Scientist: A lone tryptophan sits in a helical patch of our target, the probable GTP-binding protein EngB from Hydrogenobaculum.

The target reads: MKFKGSYVKDFPEDKPYILLTGRSNVGKSSLINAIANTKIARVSKDPGLTATLNFYIESDIYIVDTPGYGYAKRSKEERNKWAKIINDFIEYYNENIICVFALIDSVVGPTELDAILIDYLDSKSLNTILVLTKIDKATQKELSNTLNSLKAFGKDIIQTSSKDGIGIKQLKAIIKELSHVKKR

The starting 91-residue minibinder reads: SEEEEFEAEEQALKAKIAAQRRKVARSFDNFIAALRAVENNGGDEQDKALAAAFFDNLVEDVGELQAIRRDLAAFRKRRREFRREEFRRAQ

Structure prediction before any mutation:
Amino acid sequence: MKFKGSYVKDFPEDKPYILLTGRSNVGKSSLINAIANTKIARVSKDPGLTATLNFYIESDIYIVDTPGYGYAKRSKEERNKWAKIINDFIEYYNENIICVFALIDSVVGPTELDAILIDYLDSKSLNTILVLTKIDKATQKELSNTLNSLKAFGKDIIQTSSKDGIGIKQLKAIIKELSHVKKR
Amino acid sequence: SEEEEFEAEEQALKAKIAAQRRKVARSFDNFIAALRAVENNGGDEQDKALAAAFFDNLVEDVGELQAIRRDLAAFRKRRREFRREEFRRAQ
Repeated sequence: MKFKGSYVKDFPEDKPYILLTGRSNVGKSSLINAIANTKIARVSKDPGLTATLNFYIESDIYIVDTPGYGYAKRSKEERNKWAKIINDFIEYYNENIICVFALIDSVVGPTELDAILIDYLDSKSLNTILVLTKIDKATQKELSNTLNSLKAFGKDIIQTSSKDGIGIKQLKAIIKELSHVKKR
Repeated sequence: SEEEEFEAEEQALKAKIAAQRRKVARSFDNFIAALRAVENNGGDEQDKALAAAFFDNLVEDVGELQAIRRDLAAFRKRRREFRREEFRRAQ
């Protein structure tokens, strides 16, 4: 995985997209770095003025890092601006999006905003994989509860730990497999 | 038969999920339309209040969908336990 660029508009369209979504601090940057096997993740700007999307390349696919949501003390105006920016991006670039990796913190489990996002992606008919992060930090009970909560969404679930490298090879294999779907 | 009853109950729960998913999709459309009105009308306070009300409706509708999903998961667990008990009794 290599860094492509940071964009606020005129996003690169020459490759399919996999979107990374998740609340702030879910471990999106750590996951990107784990897949790259080095520190390449860029800091996302506060979406209060403009949303900056960081693009990465893996297996001839753009991995699109979207701004985190649901951070404590964000205003309703900032949440609404985030929702509109993401909706407009997904509506305009729908044909480029081959999958969404929706990151869920395994310790916390799915939050209300996580559930809203998953159902939004479903309403847009977007192929969605649930990626559990930080499984090394979850107790057996926490992980079991999180898995049970997610089971009813009917989405594929990949368990990962960026710290321990668990599930990283599986994600890379999925990205490579998805790169072949668009060329057929 | 008991398997026919289990299958009918599972299909009923799936139908409730499908109906609620359509309601959630409409709530997203309403919320997004309200957000566009706020932007188009320069941040009018009535438009902001309407967007907040649509967001609350969206939260409620997603919460109901999650509840039905939990009902289906609990039902599937009971169905598996019933099958295991039937197998043990046949031993």

Colleague: That is the target's Trp82. The structures and outcomes here are all model predictions, so experiments might disagree.

Scientist: Each mutant is compared with the incumbent, the best design so far. What about A25I/Q66D/R69M? Binder Ala25 grazes target Ser123, Gln66 rests on Phe153, and Arg69 pairs with Asp119 while touching Ala152 and Phe153.

Colleague: The calculation strongly disfavors it and finds no reliable pose. Losing a salt bridge while adding an acid near target Asp119 may be responsible.

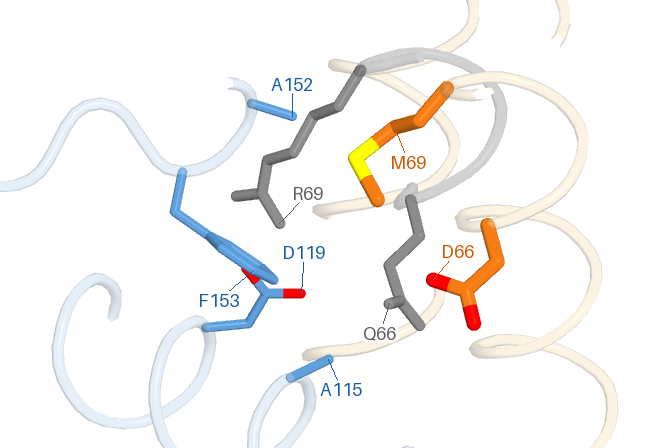
R69M and Q66D near target Ala115, Asp119, Ala152 and Phe153, with old side chains gray, new ones orange and target residues blue. In every panel, a dashed line is a polar contact in that particular model; the text follows the consensus of the predictions, so the two can differ.

Scientist: And L58Q/R80K? Binder Leu58 just reaches target Ile116; binder Arg80 has no lasting contact.

Colleague: It is predicted to bind much more weakly, with no dependable placement. Polar glutamine probably suits neither the greasy isoleucine nor the binder's own packing.

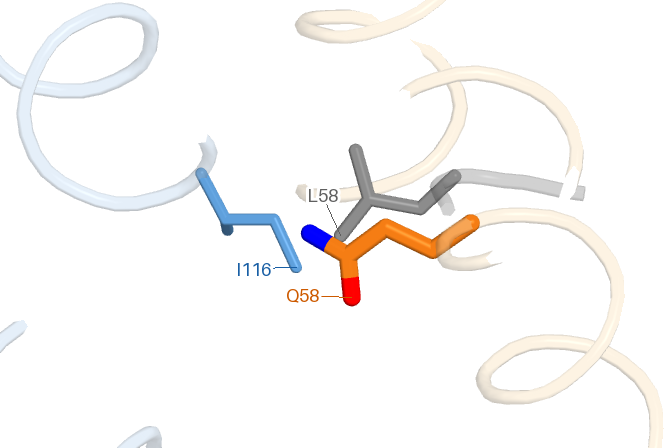
L58Q beside target Ile116.

Scientist: F31E/V59I/R80K repeats that lysine edit. Binder Phe31 lies against target Asn80, and Val59 against Glu112.

Colleague: This mutant is heavily disfavored, and its pose is uncertain. Swapping a ring for a charge seems the likeliest cost, though no edit is isolated.

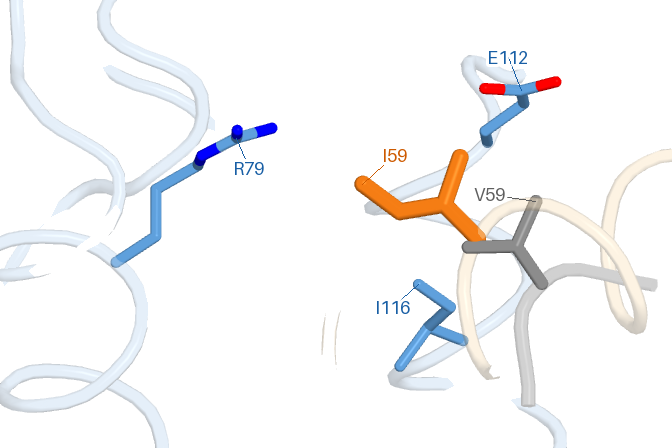
V59I with target Arg79, Glu112 and Ile116.

Scientist: In R21V/F28L, binder Arg21 starts out paired with target Asp122, and Phe28 covers Ile116, Asp119 and Tyr120.

Colleague: Predicted binding is far weaker, without a credible complex. Valine cannot form the salt bridge, and leucine presumably covers less surface.

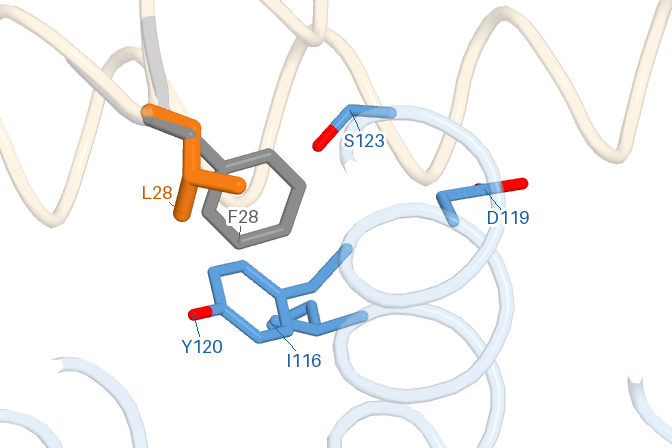
F28L laid onto the incumbent's pose, with target Ile116, Asp119, Tyr120 and Ser123.

Scientist: What of F28Y/E39M/R69Q? Besides binder Phe28 and Arg69, it changes Glu39, which pairs with target Lys84.

Colleague: The calculation disfavors it sharply and cannot place it confidently. The lost charge pairs could explain that, so tyrosine itself may be blameless.

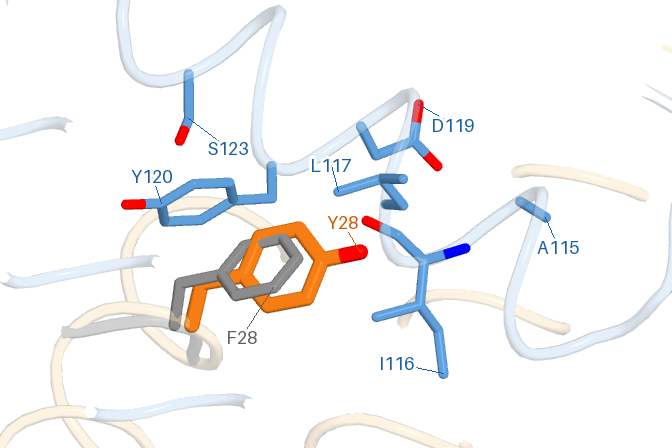
F28Y laid onto the incumbent's pose, with target Ile116, Asp119, Tyr120 and their neighbors.

Scientist: Then F31W/G63R? Binder Phe31 meets target Asn80, while Gly63 has no regular partner.

Colleague: It is predicted to bind more tightly and becomes the incumbent. Trp31 lies on target Arg79 and Ala83, and Arg63 forms a salt bridge with Glu112. Binder Ile32, Phe55 and Leu58 gain packing on target Ala83, Leu113 and Ile116 respectively, although some contacts fade, including binder Arg36's pairing with Glu91. The broader ring and the new charge pair may both help.

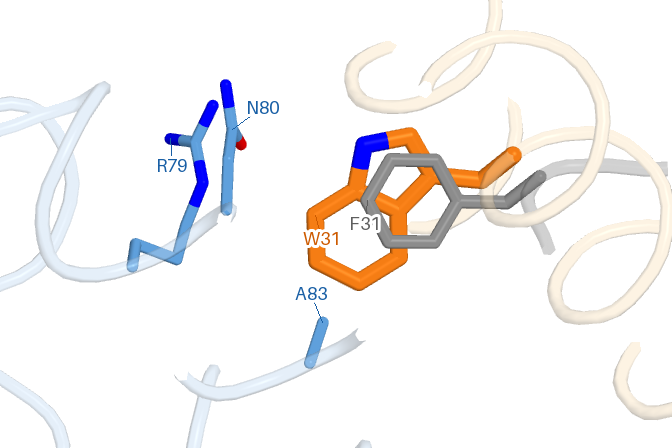
F31W with target Arg79, Asn80 and Ala83.

Scientist: How about E4G/E45P/A67S? None of those binder residues stays in touch with the target.

Colleague: Predicted binding is essentially unchanged, so the incumbent stays. The replacements make no lasting contacts either, which probably explains it.

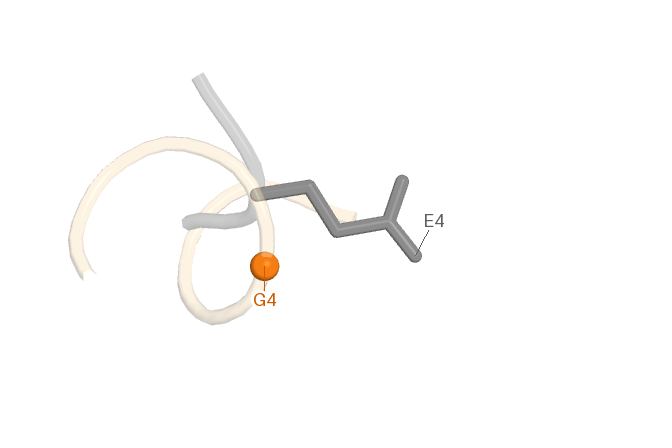
E4G, with no target residue close enough to draw.

Scientist: And D56Y/L58D/R63N? Binder Asp56 has no steady partner, Leu58 sits on target Ile116, and Arg63 pairs with Glu112.

Colleague: It is strongly disfavored, with no trustworthy pose. An acid against isoleucine is likely costly, and asparagine cannot keep the salt bridge.

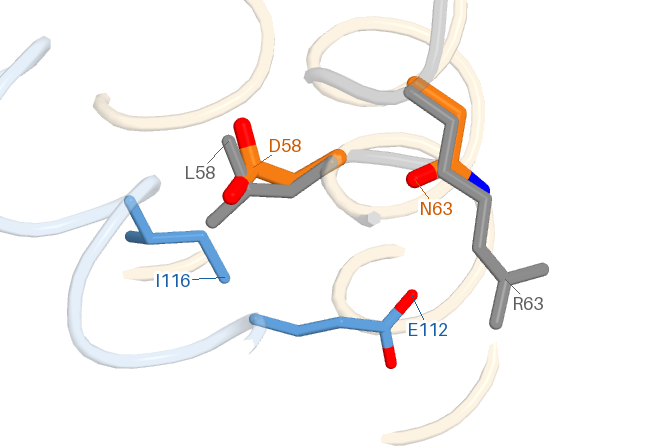
L58D and R63N laid onto the incumbent's pose, with target Glu112 and Ile116.

Scientist: Consider L35T/R36H/V59F. Binder Leu35 touches target Asn80 and Lys84, Arg36 pairs with Asp88, and Val59 brushes Glu112 and Ile116.

Colleague: Much weaker binding is predicted. Thr35 keeps only Asn80, His36 touches Lys84 and hydrogen-bonds to Asp88, and Phe59 rests on Glu112. Binder Trp31 gains a hydrogen bond to target Asn80, but reduced packing at 35 or an awkward ring at 59 may outweigh it.

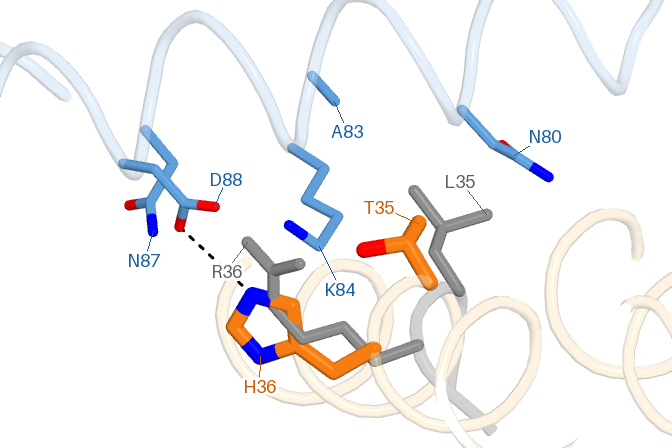
L35T and R36H with target Asn80, Ala83, Lys84, Asn87 and Asp88.

Scientist: What happens with R21K/F28W/V59L? Binder Arg21 pairs with target Asp122, Phe28 lies on Ile116 and Tyr120, and Val59 skims Glu112 and Ile116.

Colleague: The calculation favors it, making it the incumbent. Lys21 keeps the salt bridge and Leu59 settles against Glu112. Trp28 retains Ile116 and Tyr120, reaches target Trp82, Ala83, Ile86 and Asn87, and hydrogen-bonds to Asn87. Filling that largely hydrophobic groove is the plausible gain, though the edits come together.

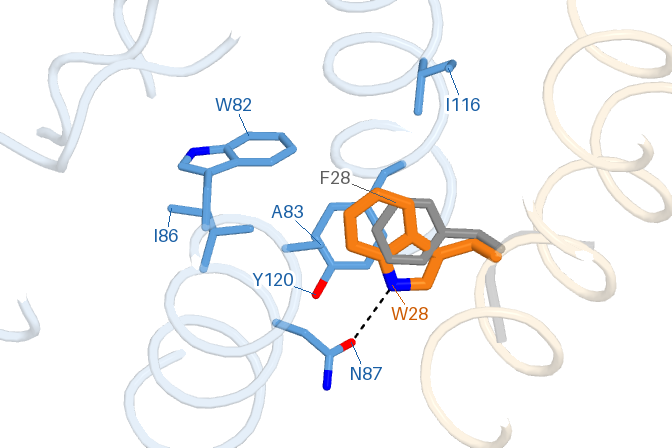
F28W among target Trp82, Ala83, Ile86, Asn87, Ile116 and Tyr120.

Scientist: And V24E/F55I/L58M? Binder Val24 grazes target Asp119, Phe55 spans Arg79, Leu113 and Ile116, and Leu58 touches Ile116.

Colleague: This one is predicted to bind more weakly. Glu24 brings a like charge beside Asp119, and Ile55 touches Lys76 and Arg79 but leaves the hydrophobic pair. Met58 keeps Ile116, while binder Trp28 loses Trp82. Repulsion and thinner packing probably outweigh a new salt bridge from binder Asp56 to target Lys76.

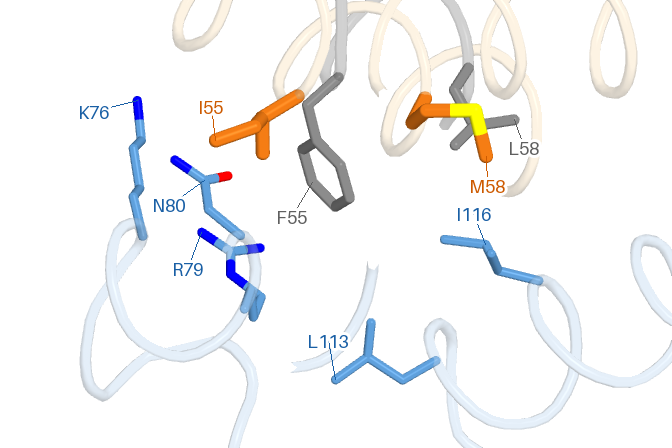
F55I and L58M with target Lys76, Arg79, Asn80, Leu113 and Ile116.

Scientist: What about R36Y/Q46G/A67S? Of these, only binder Arg36 has a steady partner, target Asp88.

Colleague: The calculation rates it about level, and the incumbent remains. Tyr36 lies against Lys84 and Asp88 and hydrogen-bonds to the latter, perhaps compensating for the salt bridge. Binder Trp28 slips off target Ala83 at little apparent cost.

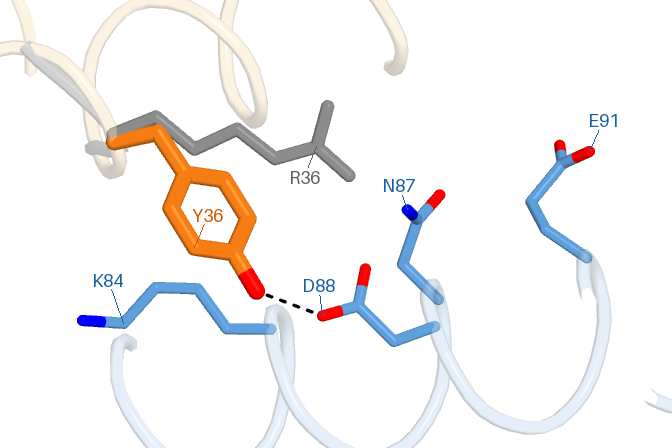
R36Y with target Lys84, Asn87, Asp88 and Glu91.

Scientist: Take E39R/L59Y. Binder Glu39 pairs with target Lys84, and Leu59 rests on Glu112.

Colleague: It is predicted to bind far more weakly. Arg39 finds no partner, and binder Trp28 loses Ala83, although Tyr59 touches and hydrogen-bonds to Glu112. The charge reversal near Lys84 is a likely cause, possibly along with the ring's bulk.

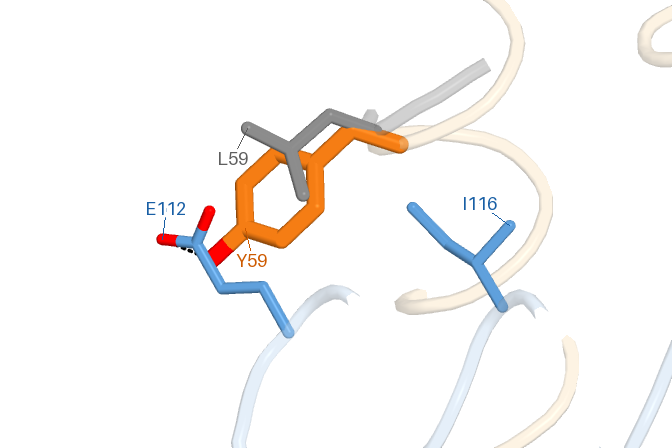
L59Y with target Glu112 and Ile116.

Scientist: And W31L/F55Y/L65E? Binder Trp31 covers target Arg79 and Ala83, Phe55 covers Arg79, Leu113 and Ile116, and Leu65 touches Asp119.

Colleague: It is heavily disfavored, and no convincing pose emerges. A smaller side chain at 31, a hydroxyl near hydrophobic residues and an acid facing Asp119 could each hurt.

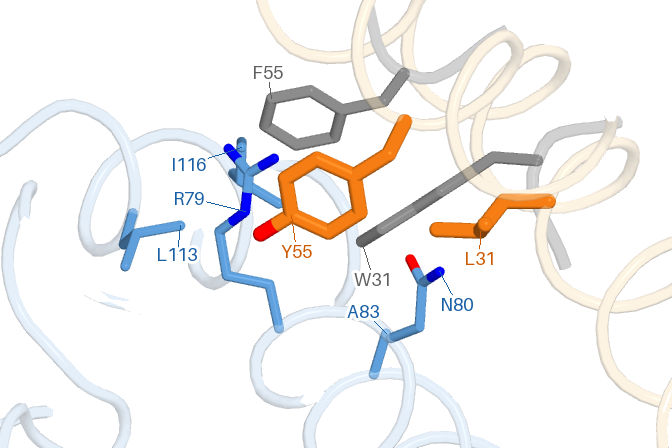
F55Y and W31L with target Arg79, Asn80, Ala83, Leu113 and Ile116.

Scientist: How does E39W/R69Q fare? Binder Glu39 and Arg69 pair with target Lys84 and Asp119, and Arg69 also touches Ala152 and Phe153.

Colleague: Predicted binding is much weaker, with the placement unresolved. Neither replacement is charged, which suggests that at least one of those pairs matters.

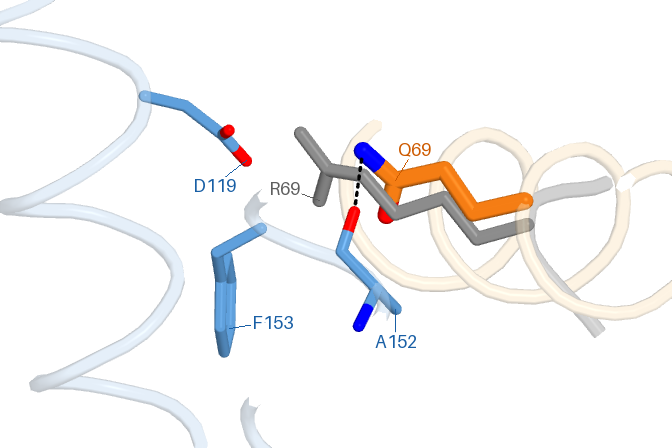
R69Q with target Asp119, Ala152 and Phe153.

Scientist: And L58F/L59H? These binder leucines sit on target Ile116 and Glu112 respectively.

Colleague: The calculation strongly disfavors it. Phe58 keeps Ile116, and His59 touches both residues, hydrogen-bonding to Glu112. Salt bridges also appear from binder Asp29 to target Lys124 and from Arg69 to Asp122. Yet binder Trp28 loses Trp82, Ile86 and Ile116, so the new rings may lever it from its groove.

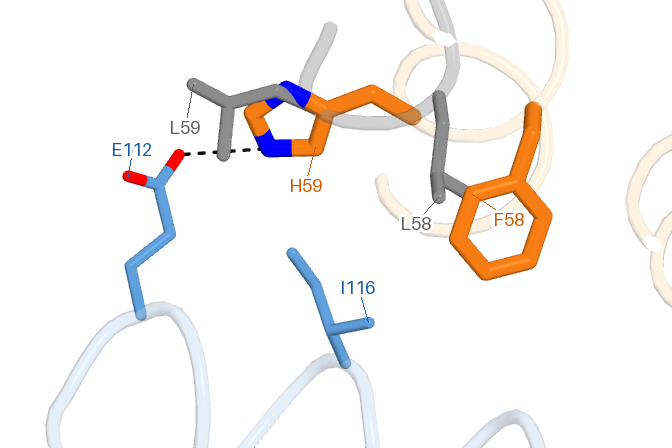
L59H and L58F with target Glu112 and Ile116.

Scientist: Which design comes out best overall?

Colleague: The one carrying R21K/F28W/F31W/V59L/G63R, which has a confidently modelled interface and is predicted to bind far more tightly than the start.

Its sequence is: SEEEEFEAEEQALKAKIAAQKRKVARSWDNWIAALRAVENNGGDEQDKALAAAFFDNLLEDVRELQAIRRDLAAFRKRRREFRREEFRRAQ

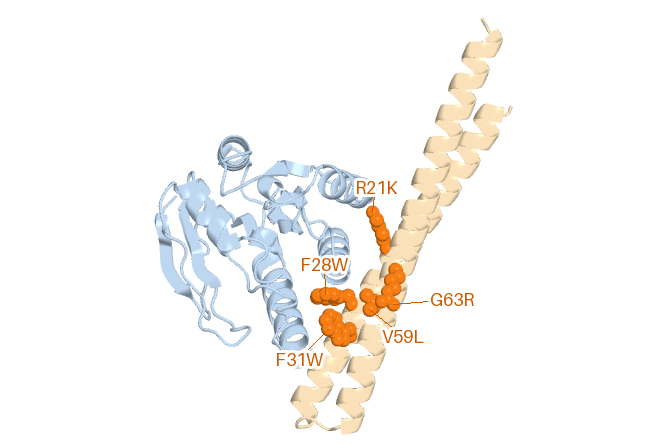
The final complex, with target pale blue, binder pale orange and side chains that differ from the start as orange spheres.

Scientist: So what does this target want from a binder?

Colleague: The predictions favor a hydrophobic center on the binder's helices: tryptophan at 28 between target Trp82, Ile116 and Tyr120, tryptophan at 31 over Arg79 and Ala83, phenylalanine at 55 on Leu113 and Ile116, and leucines at 35, 58 and 59. Around it they favor complementary charges, with positive side chains at binder 21, 63 and 69 facing target Asp122, Glu112 and Asp119, and an acid at 39 facing Lys84. Binder position 36 accepts arginine or tyrosine against target Asp88.

They disfavor mutants with acids near target Asp119, polar residues at binder 58, rings at 59, smaller side chains at 28, 31 or 55, or lost charge pairs at 39 and 69. Because every mutant combines edits, each single-position preference remains an inference.